# Walking a nanobody through mutations against holo-ACP synthase

The target is holo-ACP synthase from Streptomycetaceae.

Target sequence: MTSVPDADADAEAAEGQSLRAMLAGLVGADPGGPLEPLVGLDLVHVPRVRRLVEQHGPRWLADHFSERERAELSVVRGGRAATVAGRLAAKEAFIKLLAPTDRLVLTRDIEVLRAPGGTPVAHPRASALRELRRRGVGRWSLSITHEGDWAVAVAVGCRPAPPLSPPSP

Starting nanobody, numbered sequentially along the chain: EVQLLESGGGEVQPGGSLRLSCAASGFNFSSSLMSWYRQAPGKQREWVSVIFLNFLTRYAESVKGRFTISRDNAKNTLYLQMSSLRAEDTAVYYCAKEGPGEDDSASYWGQGTLVTVKP

Backbone model:
């Protein structure tokens, strides 16, 4: 399916509701006042990942994935390239959520692991944790899906909203 | 003790080229992620480029297509080939060793080498 500027209203409504549900979960029973949502999205071509792993092997994986992540990936049965692509997309989506302008955030510093129910969870470290603190982001969530040759990931987060302009008397 | 010594800076005209070098010692260079950073007068230090253990590279958008990072593991040397230089590239350029993660120290920087692109 190709991206189209005038895509079907049902498809756009479904996508918007999914993002709204993710944001609602992050801002649920927040007692601290208004929150500013942050979003990152990325797509990764599974065949490209397969070629990178085949051509560069364990060194490419070590550049992008922590030891814990590689241990989890090593036991995947079938579709390992798709799984690697999905997690890479999630790391890139998380970096886009942080929006570092000319600051390095390493993909291996965003650990993506499965919770017992299968939900992907981001565990930011080092360079990613520094950027989270700088941006004031306190909560985040991931979603990963696959279609055809593509892996797609969305990262959502939130931080306290900056004050609006003072209201006129 | 990590030591990084940058060289190759100087004055250049717009559109010109320079090649920076960074001699590294005191650590296992071939197993380290290496980066370049720069700091323009009155501004915060910003990342420029990184080279991975498998020689793949990434660049800040402002320098992509104009700068090339490379490494020579036999000589423990990191390079930055700069071309199509612009006035906004004027800065002190720093070689950096990136820390491997949560268990290690923050990044290490050298003393820097000044690049001046004359208006």
């Amino acid at each position: 399916m190709t991206s189209v500027p005038d895509a079907d209203a049902d498809a756009e409504a479904a996508e918007g509701q999914s993002l709204r549900a993710m944001l609602a979960g992050l801002v649920g029973a927040d007692p601290g006042g208004p929150l500013e949502p942050l979003v990152g999205l990325d797509l990764v071509h599974v065949p490209r990942v397969r070629r990178l792993v085949e051509q560069h092997g364990p060194r490419w994986l070590a550049d992008h994935f922590s030891e814990r992540e590689r241990a989890e990936l090593s036991v995947v049965r079938g579709g390992r390239a798709a799984t690697v692509a999905g997690r890479l997309a999630a790391k890139e989506a998380f970096i886009k959520l942080l929006a570092p302008t000319d600051r390095l955030v390493l993909t291996r510093d965003i650990e993506v692991l499965r919770a017992p129910g299968g939900t992907p969870v981001a565990h930011p470290r080092a360079s990613a944790l520094r950027e989270l603190r700088r941006r004031g982001v306190g909560r985040w969530s991931l979603s990963i899906t696959h279609e055809g040759d593509w892996a797609v990931a969305v990262a959502v987060g939130c931080r306290p909203a900056p004050p609006l302009s003072p209201p006129s008397p | 003790e990590v030591q990084l010594l940058e060289s190759g800076g100087g004055e250049v005209q717009p559109g010109g080229s320079l090649r920076l070098s960074c001699a590294a010692s005191g650590f296992n260079f071939s197993s380290s992620l290496m980066s370049w950073y720069r700091q323009a007068p009155g501004k915060q230090r910003e990342w420029v480029s990184v080279i991975f253990l498998n020689f793949l590279t990434r660049y800040a958008e402002s320098v992509k297509g104009r700068f090339t990072i490379s490494r020579d593991n036999a000589k423990n040397t990191l390079y930055l080939q700069m071309s199509s230089l612009r006035a906004e590239d004027t800065a002190v350029y720093y070689c950096a060793k990136e820390g491997p993660g949560e268990d290690d120290s923050a990044s290490y920087w050298g003393q820097g080498t000044l690049v001046t692109v004359k208006p």

All structures and binding outcomes here are computed predictions, not measurements.

## Design 1

With serine in place of the binder's Phe52 in CDR2 and tyrosine in place of Glu102 in CDR3, predicted affinity decreases. Neither this variant nor the starting nanobody can be placed reliably on the target, so contacts offer no explanation. The starting sequence remains the working design.

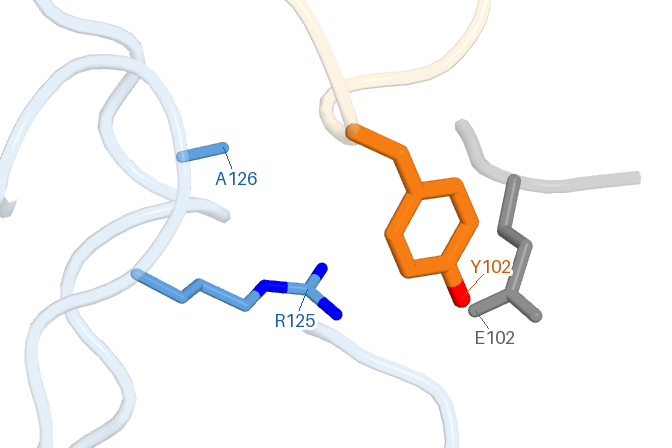
Tyrosine (new, orange) in place of Glu102 (old, gray), with target Arg125 and Ala126 (blue). In every panel, a dashed line is a polar contact in that particular model; a bond that most other predictions lack is treated as absent in the text.

## Design 2

Aspartate goes in place of both Glu102 and Ser105 in CDR3, and predicted affinity increases. A credible binding pose emerges, in which Asp105 forms a salt bridge with target Arg130 and Asp102 grazes target Arg125. The charge pair plausibly helps anchor the loop, although neither mutation is tested alone. This becomes the working design.

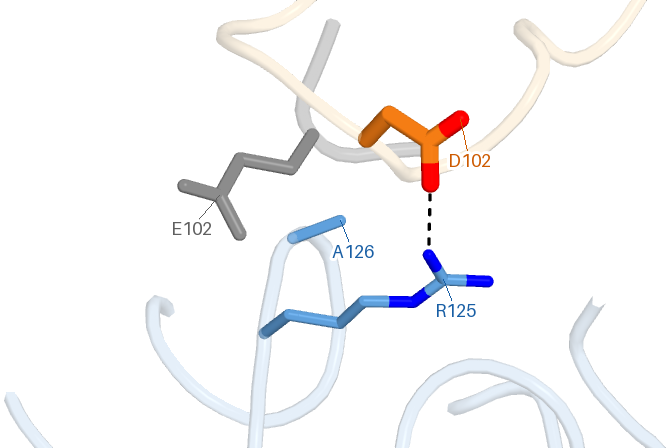
Aspartate in place of Glu102, with target Arg125 and Ala126.

## Design 3

Threonine in place of Ser30 and histidine in place of Leu33, both in CDR1, decrease predicted affinity sharply. In the working design, Ser30 makes a backbone hydrogen bond with target Arg59, and Leu33 rests against target Leu106 and Arg108. The variant has no dependable pose. A polar ring may suit that leucine and the arginine's hydrocarbon stem poorly, but threonine could share the blame. Both mutations are dropped.

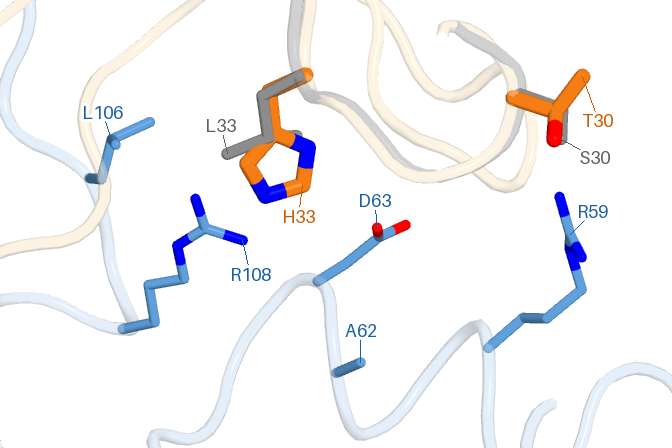
Histidine in place of Leu33 and threonine in place of Ser30, overlaid on the earlier pose with target Arg59, Leu106 and Arg108.

## Design 4

This design has isoleucine in place of Leu33 and leucine in place of both Pro100 and Gly101 in CDR3. Predicted affinity decreases, and the working design stands. Beforehand, Pro100 lightly contacts target Arg108 and Arg125, and Gly101 makes a backbone hydrogen bond with that same Arg125. Two leucines might distort this stretch, but the new pose is uncertain and the three effects cannot be separated.

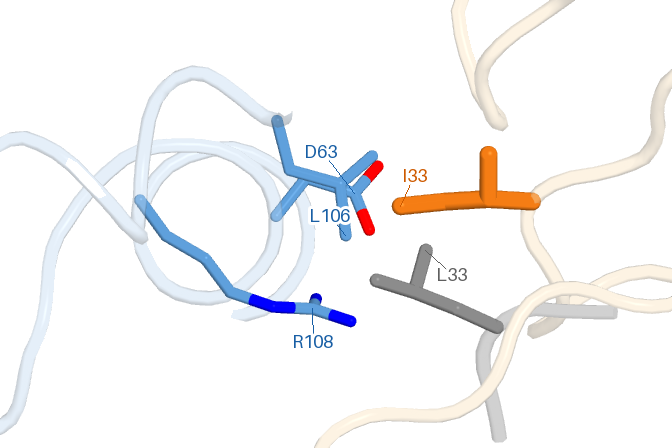
Isoleucine in place of Leu33, with target Asp63, Leu106 and Arg108.

## Design 5

CDR3 receives glutamate in place of both Gly99 and Gly101, plus tyrosine in place of Asp105. The result is a large decrease in predicted affinity, so none is kept. The glycines make backbone hydrogen bonds with target Arg108 and Arg125, which added side chains may disturb, and tyrosine cannot reproduce the salt bridge to target Arg130. Without a trustworthy new pose, these remain possible explanations.

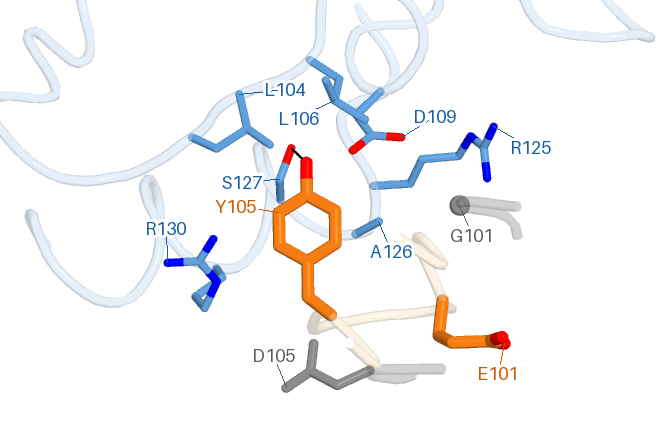
Tyrosine in place of Asp105 and glutamate in place of Gly101, with target Arg125, Ala126 and Arg130.

## Design 6

Tyrosine in place of Leu53, a lone CDR2 mutation, decreases predicted affinity. Leu53 lies against target Asp63 and shares a backbone hydrogen bond with it, whereas the variant cannot be positioned with confidence. The aromatic ring may be too bulky for so close an approach. Leucine stays.

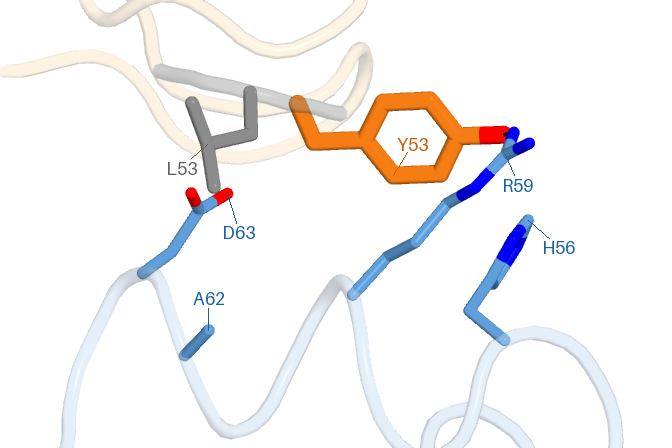
Tyrosine in place of Leu53, with target His56, Arg59, Ala62 and Asp63.

## Design 7

With arginine in place of Ser30, asparagine in place of Arg58 and serine in place of Gly101, one in each CDR, predicted affinity decreases steeply. Binder Arg58 only brushes target Ile95, Leu104 and Val105, while the other two original residues make backbone hydrogen bonds. An arginine at position 30 might repel target Arg59, but the variant's placement is too unsure to tell. All three are discarded.

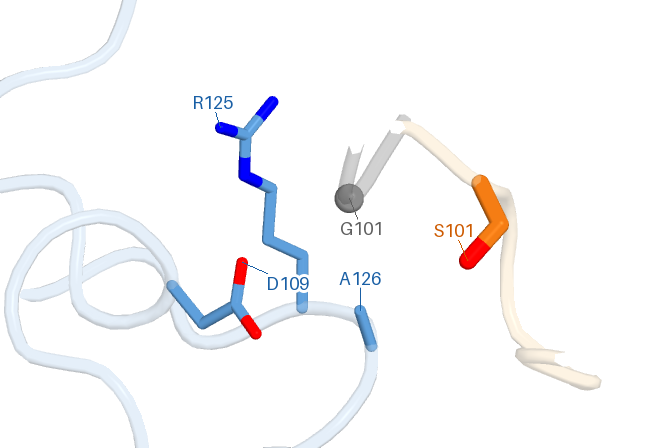
Serine in place of Gly101, overlaid on the earlier pose with target Asp109, Arg125 and Ala126.

## Design 8

Serine in place of Leu33 is tried alone, and predicted affinity decreases. No reliable pose remains. Small, polar serine probably cannot cover the surface that leucine occupies on target Leu106 and Arg108, suggesting a need for hydrophobic bulk. The working design keeps leucine.

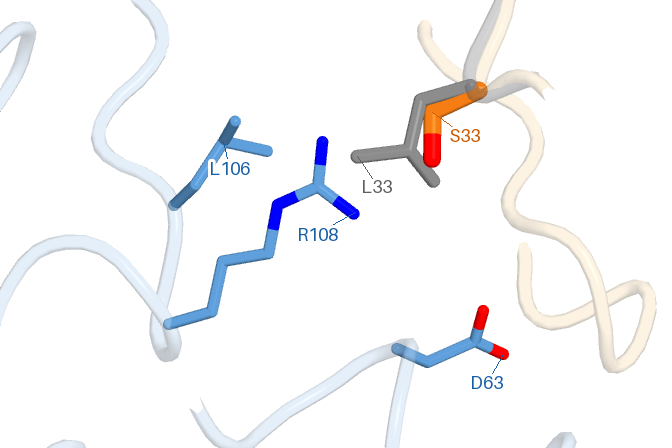
Serine in place of Leu33, overlaid on the earlier pose with target Asp63, Leu106 and Arg108.

## Design 9

Serine in place of Leu53, methionine in place of Leu56 and tyrosine in place of Gly99 leave predicted affinity essentially unchanged. In CDR2, Ser53 keeps the backbone bond with target Asp63, adds another hydrogen bond to it and meets target Arg59. Leu56 only skims target Trp60 and His64, whereas Met56 settles against that histidine, as does binder Phe52. In CDR3, however, Tyr99 loses glycine's bond with target Arg108. Gains and losses may cancel, and nothing is carried forward.

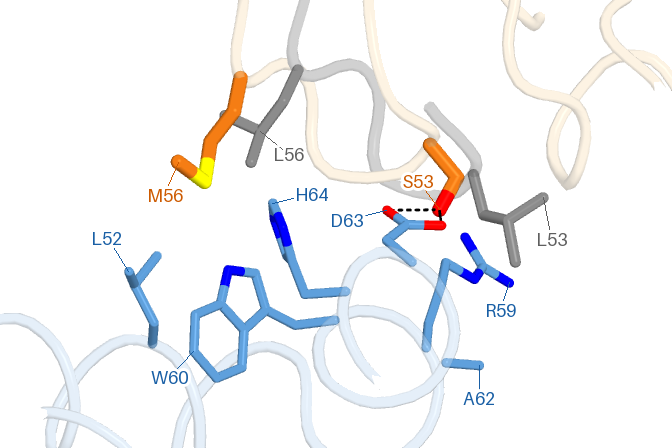
Serine in place of Leu53 and methionine in place of Leu56, with target Arg59, Trp60, Asp63 and His64.

## Design 10

Given isoleucine in place of Asn54 in CDR2 and tyrosine in place of Asp102 in CDR3, predicted affinity increases. Ile54 preserves the backbone bond with target Asp63 and nestles against target His56, Arg59 and Trp60, a helical patch whose rings and arginine stem can accommodate a nonpolar branch. Tyr102 lies against target Arg125, which aspartate scarcely reaches.

Elsewhere, binder Leu53 gains contact with target Arg59, and binder Glu46 no longer sits near the like charge of target Asp102. Better packing at either mutated site could account for the gain. Both mutations enter the working design.

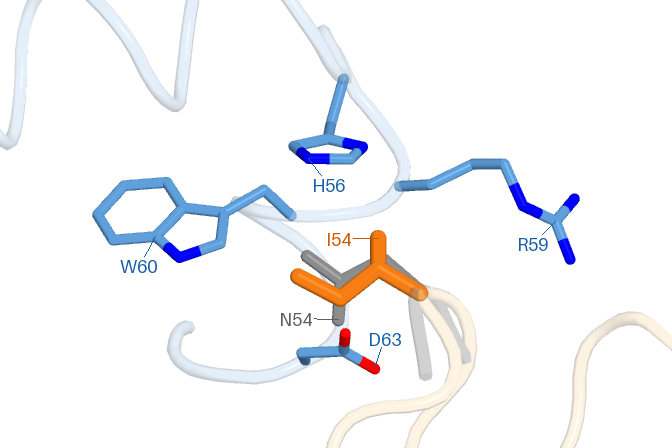
Isoleucine in place of Asn54, with target His56, Arg59, Trp60 and Asp63.

## Design 11

Glutamate in place of Asp103 in CDR3 makes no appreciable difference to predicted affinity. A backbone-to-backbone hydrogen bond with target Ala126 gives way to glancing contacts with target Leu129 and Arg133, and binder Tyr102 loses its packing against target Arg125. The contacts do not explain why these losses cost so little. The mutation is not adopted.

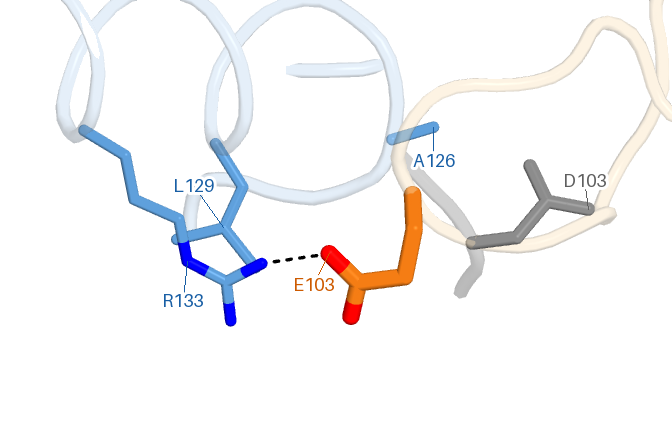
Glutamate in place of Asp103, with target Ala126, Leu129 and Arg133.

## Design 12

When tyrosine in place of Glu98 accompanies glutamate in place of Asp103, predicted affinity decreases. Tyr98 still lies against target Leu104 and Leu106, but the pose shifts. Glu103 gives up the bond with target Ala126 and just reaches target Arg130, which gains a salt bridge from binder Asp104. Binder Ser30 and Ile54 lose their contacts with target Arg59, and binder Phe52 parts from target Leu106. Since Glu103 alone is neutral, the ring at position 98 is the likelier cause. The working design is unaltered.

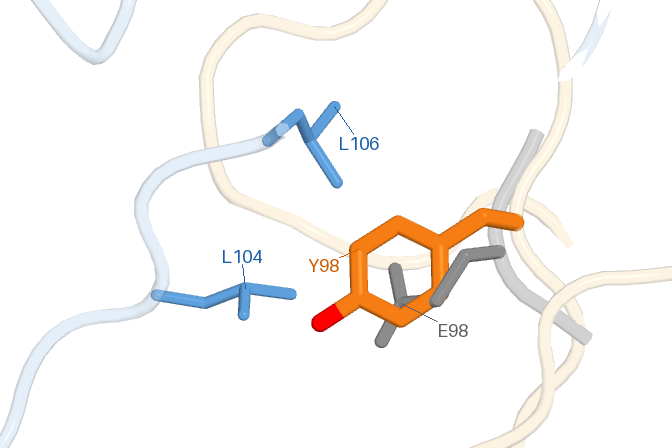
Tyrosine in place of Glu98, with the old binder overlaid on the new pose beside target Leu104 and Leu106.

## Design 13

This design combines aspartate in place of Ser31, serine in place of Pro100 and glutamate in place of Asp103. Predicted affinity increases greatly. In CDR1, Ser31 has no consistent partner, but Asp31 forms a salt bridge with target Arg59. Ser100 trades proline's backbone bond with target Arg125 for light contacts with target Arg108, Asp109, Arg125 and Ala126. Glu103 loses the bond with target Ala126 and finds no lasting replacement.

The new charge pair is an attractive explanation, though removing proline may also let CDR3 settle differently. All three mutations are carried forward.

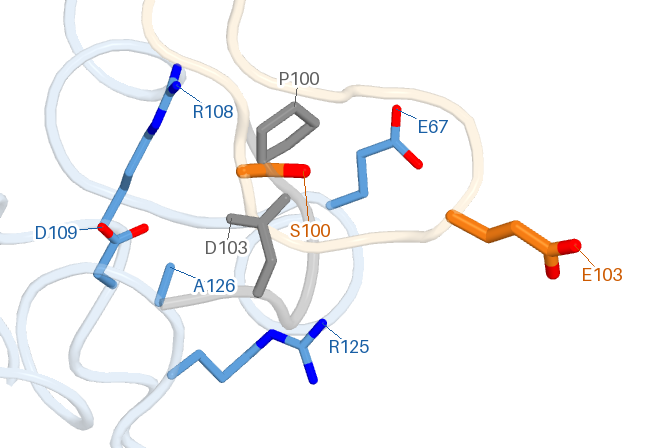
Serine in place of Pro100 and glutamate in place of Asp103, with target Arg108, Asp109, Arg125 and Ala126.

## Design 14

Glutamate in place of Ser30 and tryptophan in place of Tyr102 bring a large decrease in predicted affinity. Glu30 retains the backbone bond with target Arg59. Trp102 still leans on target Arg125 but lacks the hydrogen bonds that Tyr102 now makes with target Arg68 and Glu111. Losing tyrosine's hydroxyl is a likely cost, although a second acid beside binder Asp31 may contribute. Neither mutation is retained.

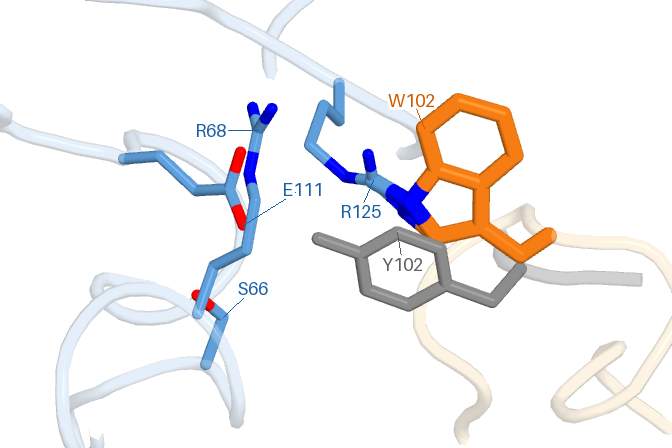
Tryptophan in place of Tyr102, with target Ser66, Arg68, Glu111 and Arg125.

## Design 15

With isoleucine in place of Leu33 as the only mutation, predicted affinity increases. Both isomers sit against target Leu106 and Arg108, so the contacts do not explain the gain; isoleucine's branching may simply fit better. The mutation is kept. It also appears in design 4, showing that an unfavorable combination can contain a mutation that helps in another setting.

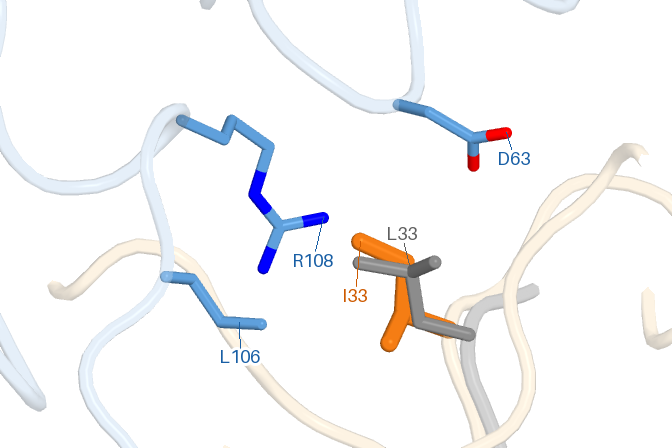
Isoleucine in place of Leu33, beside target Asp63, Leu106 and Arg108.

## What the target wants from a binder

Design 15 is the best overall, with a confidently modelled interface and far higher predicted affinity than the start.

Final sequence: EVQLLESGGGEVQPGGSLRLSCAASGFNFSDSIMSWYRQAPGKQREWVSVIFLIFLTRYAESVKGRFTISRDNAKNTLYLQMSSLRAEDTAVYYCAKEGSGYEDDASYWGQGTLVTVKP

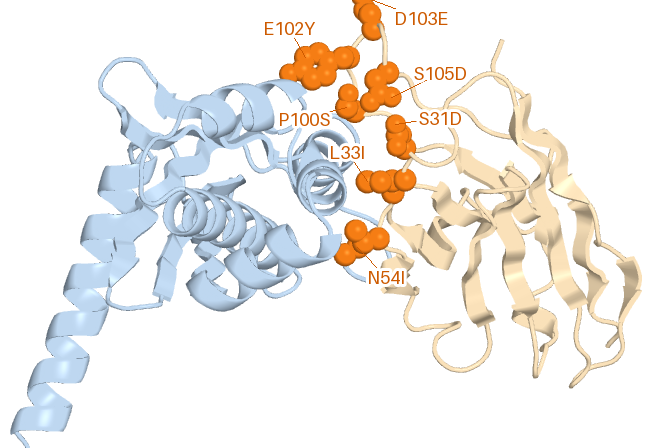
The final complex, with the target pale blue, the binder pale orange and side chains that differ from the start as orange spheres.

The predictions favor nonpolar packing supported by well-placed polar groups. Around target Arg59 and Asp63, they favor binder Asp31 for a salt bridge, Ser30 for a backbone bond, and aliphatic Leu53 and Ile54. Against target Leu106 and Arg108, binder position 33 does best with isoleucine.

Binder Val50, Phe52 and Glu98 cover target Leu104 and Leu106, while binder Glu98 and Gly99 make backbone bonds with target Arg108. Framework residues Trp47, Ala60 and Glu61, never varied here, meet the target loop around Asp102. At binder position 102, the favored residue is tyrosine, which both packs and hydrogen bonds with target Arg68, Glu111 and Arg125.

The predictions argue most directly against serine at binder position 33 and tyrosine at 53 or 98. They also suggest caution with histidine at 33, tryptophan at 102 and replacements for Ser30 or Gly101, though that evidence comes only from combined mutations.